The starting design was a 94-residue minibinder that lay against a helical face of its target, a DsrE family protein from Sphingosinicellaceae, making contact through its own first and fourth helices.

Target sequence: MPGLLLIVTDTGGERFNAAMELAAATAALGRPVALLLRGPAILDLARKPVADALSTLHELGAHIAACQTAMATHHLAADQLPDGVEPLGMIAFLSGRSDWQTLLI

Starting binder sequence: SAYGMTDEEVMQVVRVKMLEKMSYLFNNDRKAHDEFKKKIIEAVDDKEKLVDLVVKELDLDESFRQRLLENYEDLKTASKKAVLFGKFLAIQSN

Co-folded model of the target and the binder:
């Protein structure tokens, strides 16, 4: 079943809030959801409101990933990621999801 | 009615109605929203209680009852996800 794929570049606004609600509803309806934080957005994983939202989305069954290139750039180690967030490269993240609906936030 | 529906079609009707009710209550009656989450949590591990709650709260006709009993594990998952969705709405509103 084709899912919803989100690539997050910015967590600081209404677009992120709307995307998170869409993702949560999509997951709760039983559709696959995958979300990748990339670039400087991975630093926002340290912010409690962002971490809490992503944790709930993960509990709903979404696959949450942090871009490995961004982690290397910002010196973020895998053991510093919140539970439920996995390090993953962009190519691996996209693999097997070519027919998914993609949103860039 | 559930007659002639596949199990997946039955479950999708229930998923949609649970999320619609959760969202409606969140926006219109926070006390009822909180109570609905509590009722689900209290019933979720008891097949008969959960099916009774869902049929009643979603105004489903009785053709759904037996189908939900037969698909209890899917209903249990859907109900837990509906509660998580309700909690998510509260997190995002703060």
């Amino acid at each position: 079943m084709p899912g919803l794929l989100l690539i997050v570049t910015d967590t600081g606004g209404e677009r992120f809030n709307a995307a998170m609600e869409l993702a949560a509803a999509t997951a709760a309806l039983g559709r696959p959801v995958a979300l990748l934080l990339r670039g400087p957005a991975i630093l926002d994983l340290a912010r409690k409101p962002v971490a809490d939202a992503l944790s709930t989305l993960h509990e709903l069954g979404a696959h949450i990933a942090a871009c490995q290139t961004a982690m290397a750039t910002h010196h973020l180690a895998a053991d510093q990621l919140p539970d439920g967030v996995e390090p993953l490269g962009m190519i691996a993240f996209l693999s097997g999801r070519s027919d998914w609906q993609t949103l860039l936030i | 009615s559930a007659y002639g529906m596949t199990d997946e079609e039955v479950m999708q009707v229930v998923r949609v109605k649970m999320l619609e009710k959760m969202s409606y209550l969140f926006n219109n009656d926070r006390k009822a929203h909180d109570e609905f989450k509590k009722k689900i949590i209290e019933a979720v591990d008891d097949k008969e209680k959960l099916v009774d709650l869902v049929v009643k709260e979603l105004d489903l006709d009785e053709s759904f009852r037996q189908r939900l009993l037969e698909n209890y594990e899917d209903l249990k998952t859907a109900s837990k996800k509906a509660v998580l969705f309700g909690k998510f709405l509260a997190i995002q509103s703060n």

From binder helix 1, R15 rested against target L29, and L19 against A28 and L29. On helix 4, K81 lay across target A28 and L60 and hydrogen-bonded to the L60 backbone, while L84 met E59 and L60. Binder F85 covered target A24 and A25, and F88 reached M20, E21, A24, A53 and T56. All structures here were computed, so every effect on binding is a prediction rather than a measurement. Each variant was built from, and compared with, the leading design at the time, called the incumbent.

The first variant, T77I with Q92P, came out ahead in the prediction and became the incumbent. Position 77, in binder helix 4, made no lasting contact as either residue. In the C-terminal loop, Q92 had brushed target N17, M20 and A53, and proline gave up those contacts. Proline restricts the backbone and may have steadied the loop, but the contacts did not explain the gain.

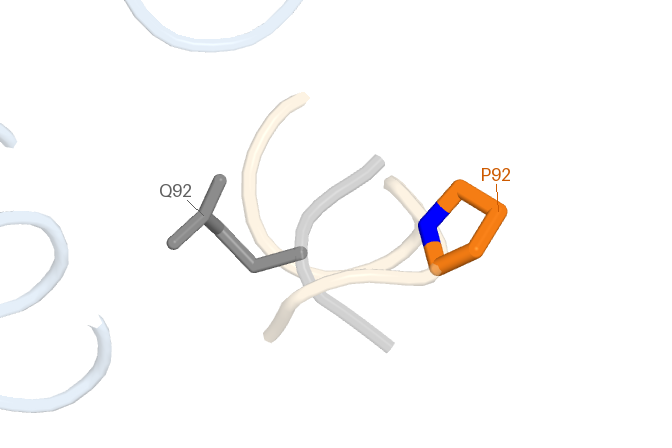
Q92P, with the old binder laid onto the new pose and no target residue near enough to draw; close-ups show the old side chain in gray, the new in orange and target residues in blue. In every panel, a dashed line is a polar contact in that particular model; only those that persist from model to model count as bonds in the text.

R15Y with L84E was strongly disfavored by the calculation. R15 had lain against target L29, and L84 against E59 and L60, but the variant could not be placed reliably, so its contacts were unknown. A glutamate beside E59 would plausibly be repelled, although the tyrosine could also have been responsible.

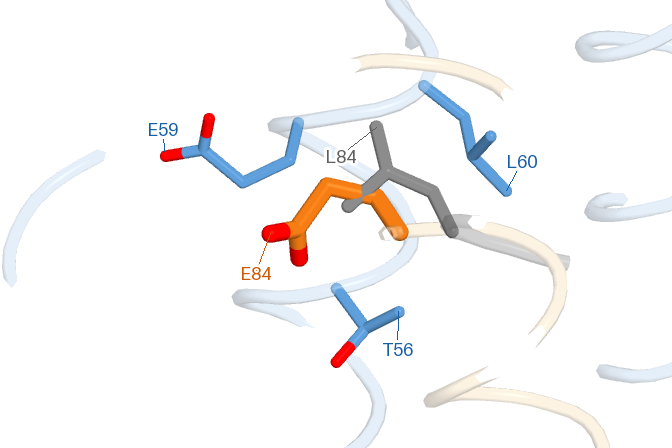
L84E, shown with target T56, E59 and L60.

Y3K with F88L gave a better predicted binder, and both replacements were carried forward. Binder loop position 3 stayed clear of the target before and after. L88 kept the phenylalanine's contacts with target M20, E21, A24 and T56 but lost A53, while binder L84 newly reached T56. The smaller side chain may have let helix 4 settle more snugly, though its effect was not separated from that of Y3K.

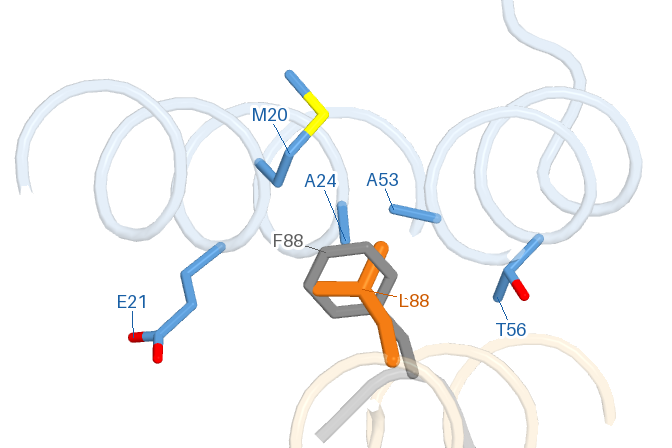
F88L among target M20, E21, A24, A53 and T56.

V16L with N94Q was predicted to be neutral, leaving the incumbent in place. Valine and leucine at position 16 of helix 1 both only grazed target L29. The binder's terminal N94 had brushed target T11, G12, G13, N17 and R47, and glutamine lost these contacts, which suggested that they contributed little.

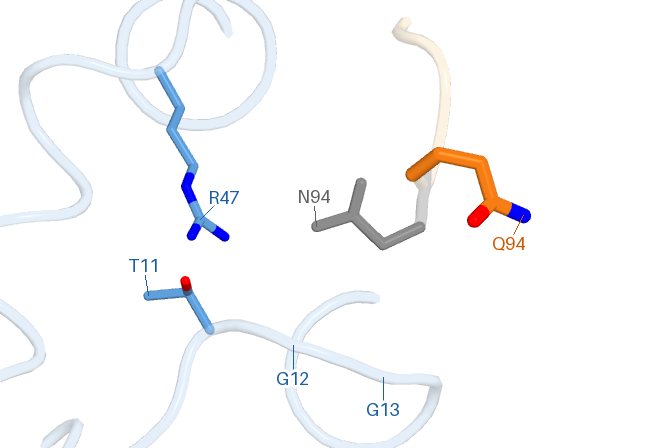
N94Q near target T11, G12, G13 and R47.

The variant combining R15Y and L19F fell far behind in the prediction. Y15 kept the contact with target L29 and added one with A28, including a hydrogen bond to its backbone. However, where the incumbent's L19 spanned target A25, A28 and L29, F19 touched only A28. Two neighboring rings may have been too bulky for this part of the surface, whatever the new hydrogen bond offered.

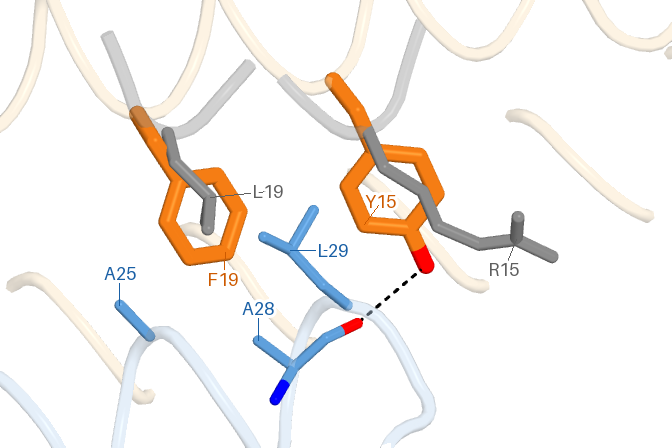
R15Y and L19F beside target A25, A28 and L29.

K87R with I91L made no appreciable difference to the prediction and was not adopted. In the incumbent, K87 of helix 4 formed a salt bridge with target E59, which arginine did not maintain despite its like charge. In the binder's loop, I91 had met target P49, D52 and A53, and leucine kept only D52 and A53. The backbone of binder N94 gained a hydrogen bond to target N17, so the losses were either minor or offset.

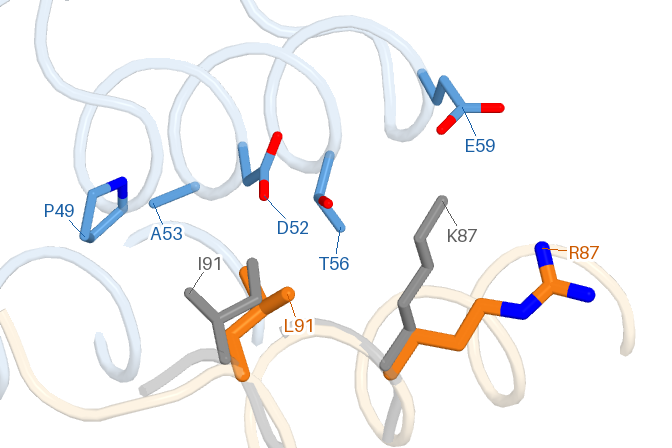
K87R and I91L with target P49, D52, A53, T56 and E59.

R15E with L84E was predicted to be strongly deleterious. E15 only skimmed target L29, against which arginine had rested, and E84 retained E59 and L60 but lost the leucine's contact with T56. Binder L19 also parted from target A25, and the bridge from K87 to E59 disappeared. Carboxylates are costly to bury and probably suited neither the nonpolar L29 nor the neighborhood of E59.

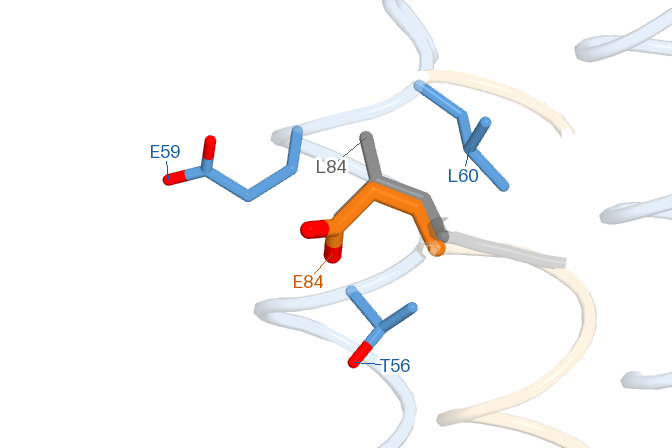
L84E next to target T56, E59 and L60.

L84I with N94Y yielded a poorer predicted binder. Isoleucine held target E59 and L60 but no longer reached T56, and the K87 salt bridge was lost. Y94 exchanged the asparagine's glancing contacts for firmer ones with target N17 and A53. Isoleucine branches closer to the backbone than leucine, so shape may have mattered at position 84 alongside hydrophobicity, although the tyrosine could not be ruled out.

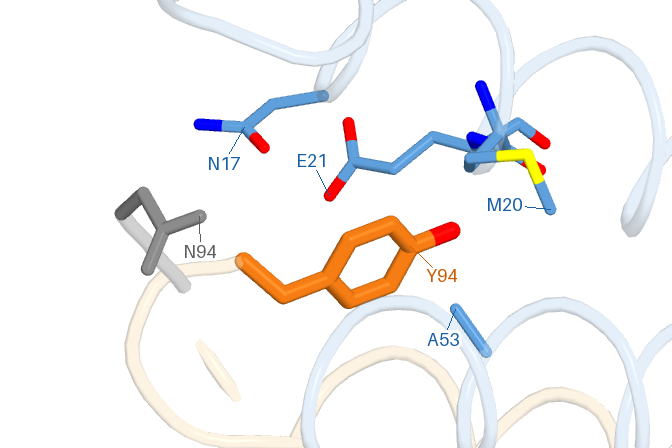
N94Y with target N17, M20, E21 and A53, the old binder laid onto the new pose.

The calculation heavily disfavored R15W with F85Y. Tryptophan still lay against target L29 and tyrosine still covered A24 and A25, while binder L19 lost its contact with A25. So modest a change in contacts did not account for the size of the drop. The indole may have crowded helix 1, or the added hydroxyl may have lacked a partner over the alanines.

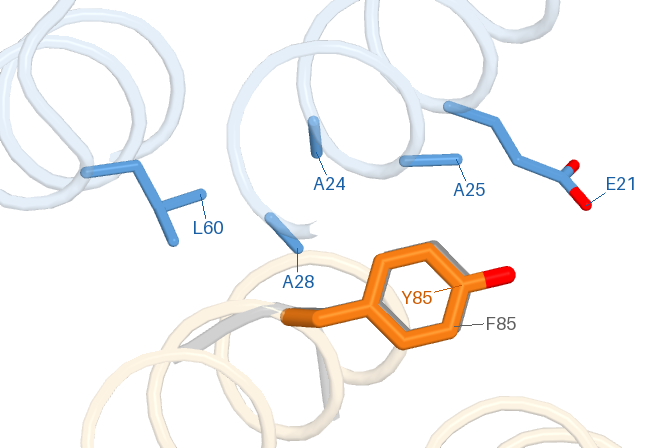
F85Y with target E21, A24, A25, A28 and L60.

H33F with K49A came out about level with the incumbent, which was retained. These positions, in binder helices 2 and 3 respectively, had no persistent contact with the target before or after replacement, consistent with the unchanged prediction.

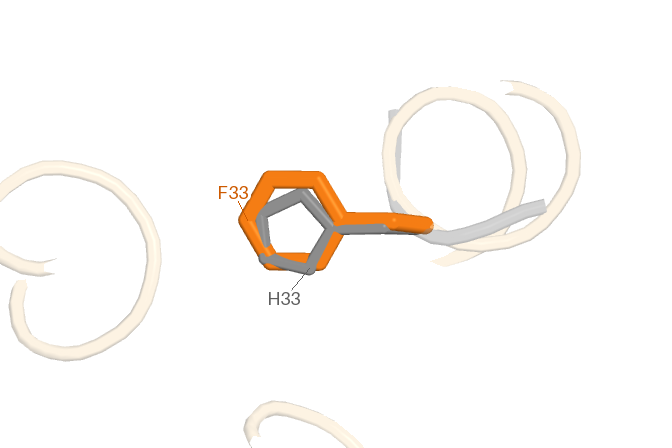
H33F, with no target residue close enough to be drawn.

L19I with K81E came out behind in the prediction. Isoleucine kept target A28 and L29 but fell short of A25, and glutamate lay across A28 and L60 as lysine had. The loss could have reflected the altered branching at position 19, or a negative charge at 81 near the target helix that carries E59.

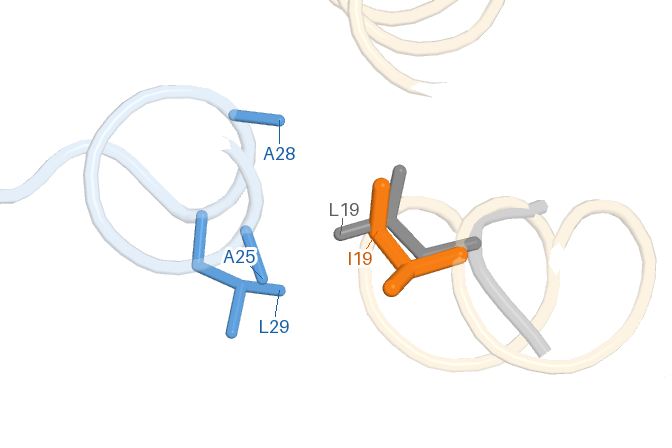
L19I facing target A25, A28 and L29.

For K81R with N94R, the predicted effect was neutral, and neither replacement was kept. R81 preserved the lysine's contacts with target A28 and L60. In place of the asparagine's light touches, R94 lay against target F16, N17, M20, P49 and A53, hydrogen-bonded to N17 and made a backbone hydrogen bond with R47. Ordering a flexible chain end has a cost, which may explain why these additions brought no net benefit.

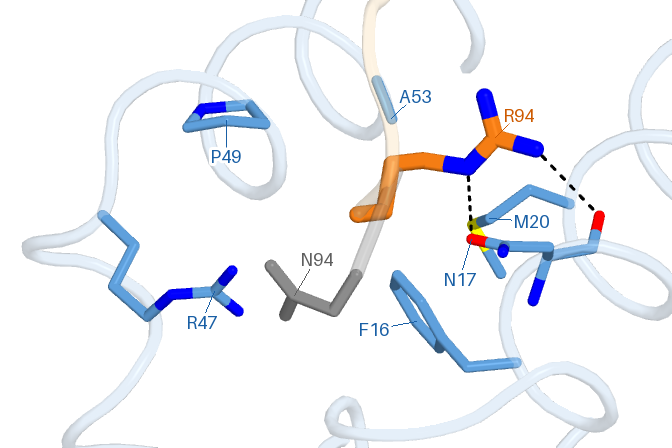
N94R with target F16, N17, M20, R47, P49 and A53, the old binder laid onto the new pose.

L88F with P92N produced a much poorer predicted binder. The restored phenylalanine regained target A53 while keeping the leucine's contacts, and N92 hydrogen-bonded to the backbone of target N17, whereas proline had only grazed P49. Elsewhere, binder L84 lost T56, K87 lost its bridge to E59 and I91 lost P49. This pattern fitted the idea that a ring at 88 kept neighboring residues from seating well, though removing the proline may also have loosened the loop.

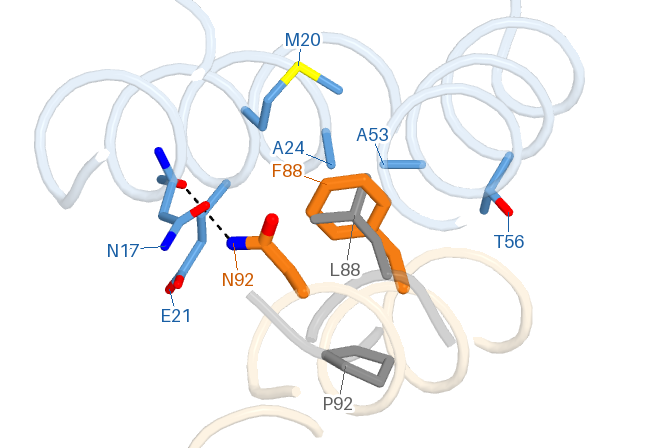
L88F and P92N with target N17, M20, E21, A24, A53 and T56.

K81Q with K87T was predicted to be deleterious. Glutamine retained the contacts with target A28 and L60 and hydrogen-bonded to the L60 backbone, while threonine gave up the salt bridge to E59. Because K87R had lost that bridge in a neutral variant, the removal of positive charge from helix 4 was a plausible cause, more so than the missing bridge alone.

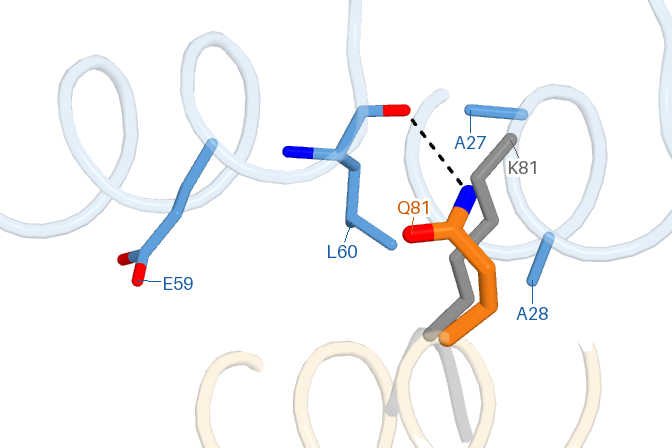
K81Q with target A27, A28, E59 and L60.

R15V with K87E came out far behind in the prediction. Valine still touched target L29, but binder L19 again lost A25. E87 made no stable contact and put a negative charge where lysine had paired with target E59. Repulsion at 87 and the loss of arginine's reach or charge at 15 could each have contributed.

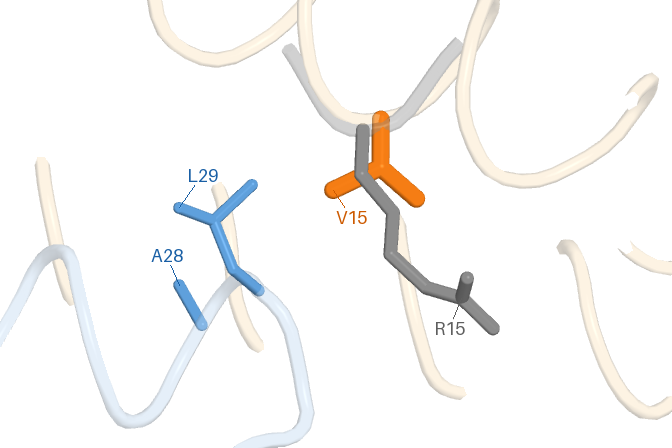
R15V beside target A28 and L29.

K81F with F85L was also strongly disfavored by the calculation. K81 had lain across target A28 and L60, and F85 over A24 and A25, but no dependable binding arrangement emerged for the variant. A rigid ring may have fitted poorly at 81, or leucine may have underfilled the space over the alanines; there were no reliable contacts to decide between them.

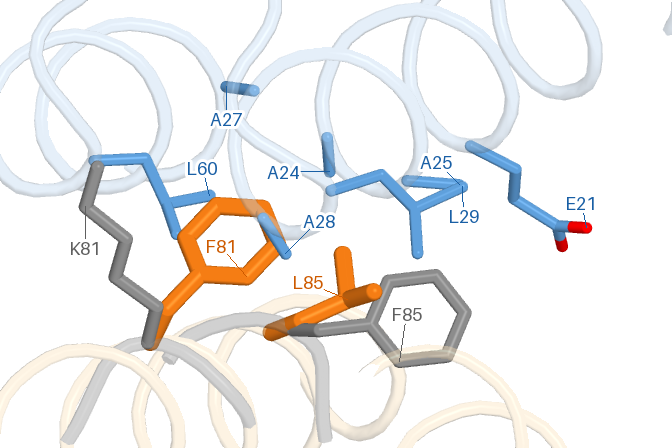
K81F and F85L with target E21, A24, A25, A27, A28, L29 and L60, the variant laid onto the earlier design's pose.

The best design overall therefore carried Y3K, T77I, F88L and Q92P. It was a far better predicted binder than the starting design, and its interface was modeled with confidence.

Final binder sequence: SAKGMTDEEVMQVVRVKMLEKMSYLFNNDRKAHDEFKKKIIEAVDDKEKLVDLVVKELDLDESFRQRLLENYEDLKIASKKAVLFGKLLAIPSN

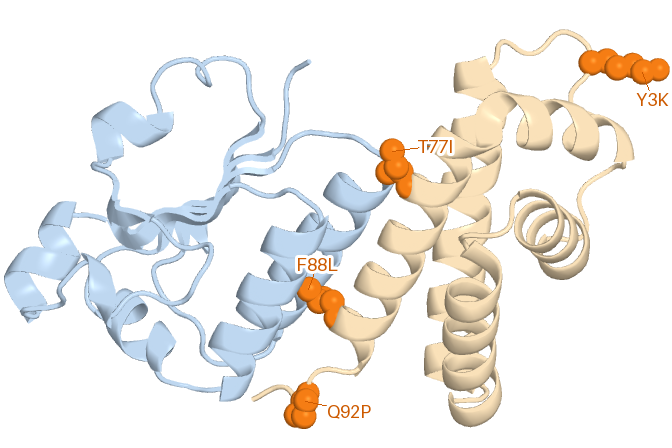
The whole final complex, with the target in pale blue, the binder in pale orange and side chains that differ from the start as orange spheres.

Since replacements were made in pairs, preferences at single positions remained inferences. The predictions favored a nonpolar core on the target's alanine-rich face: binder L19 across A25, A28 and L29, F85 over A24 and A25, L84 against T56, E59 and L60, and L88 against M20, E21, A24 and T56. Around it they favored long, positively charged side chains: arginine at 15 beside target L29, lysine or arginine at 81 over A28 and L60, and the same at 87, where lysine bridged to E59. Binder L89 against target E21, I91 against P49, D52 and A53, and a hydrogen bond from S93 to N17 completed the interface, with proline retained at 92.

The calculation disfavored every variant that replaced R15, L19, L84 or F85, whether with a ring, a close analogue or a residue of another kind. It also disfavored those that placed glutamate at 81, 84 or 87, or returned phenylalanine to 88. Added hydrogen bonds and extra contacts at the binder's C-terminus brought no predicted gain, and the designs that fared best kept a close nonpolar fit bordered by positive charge.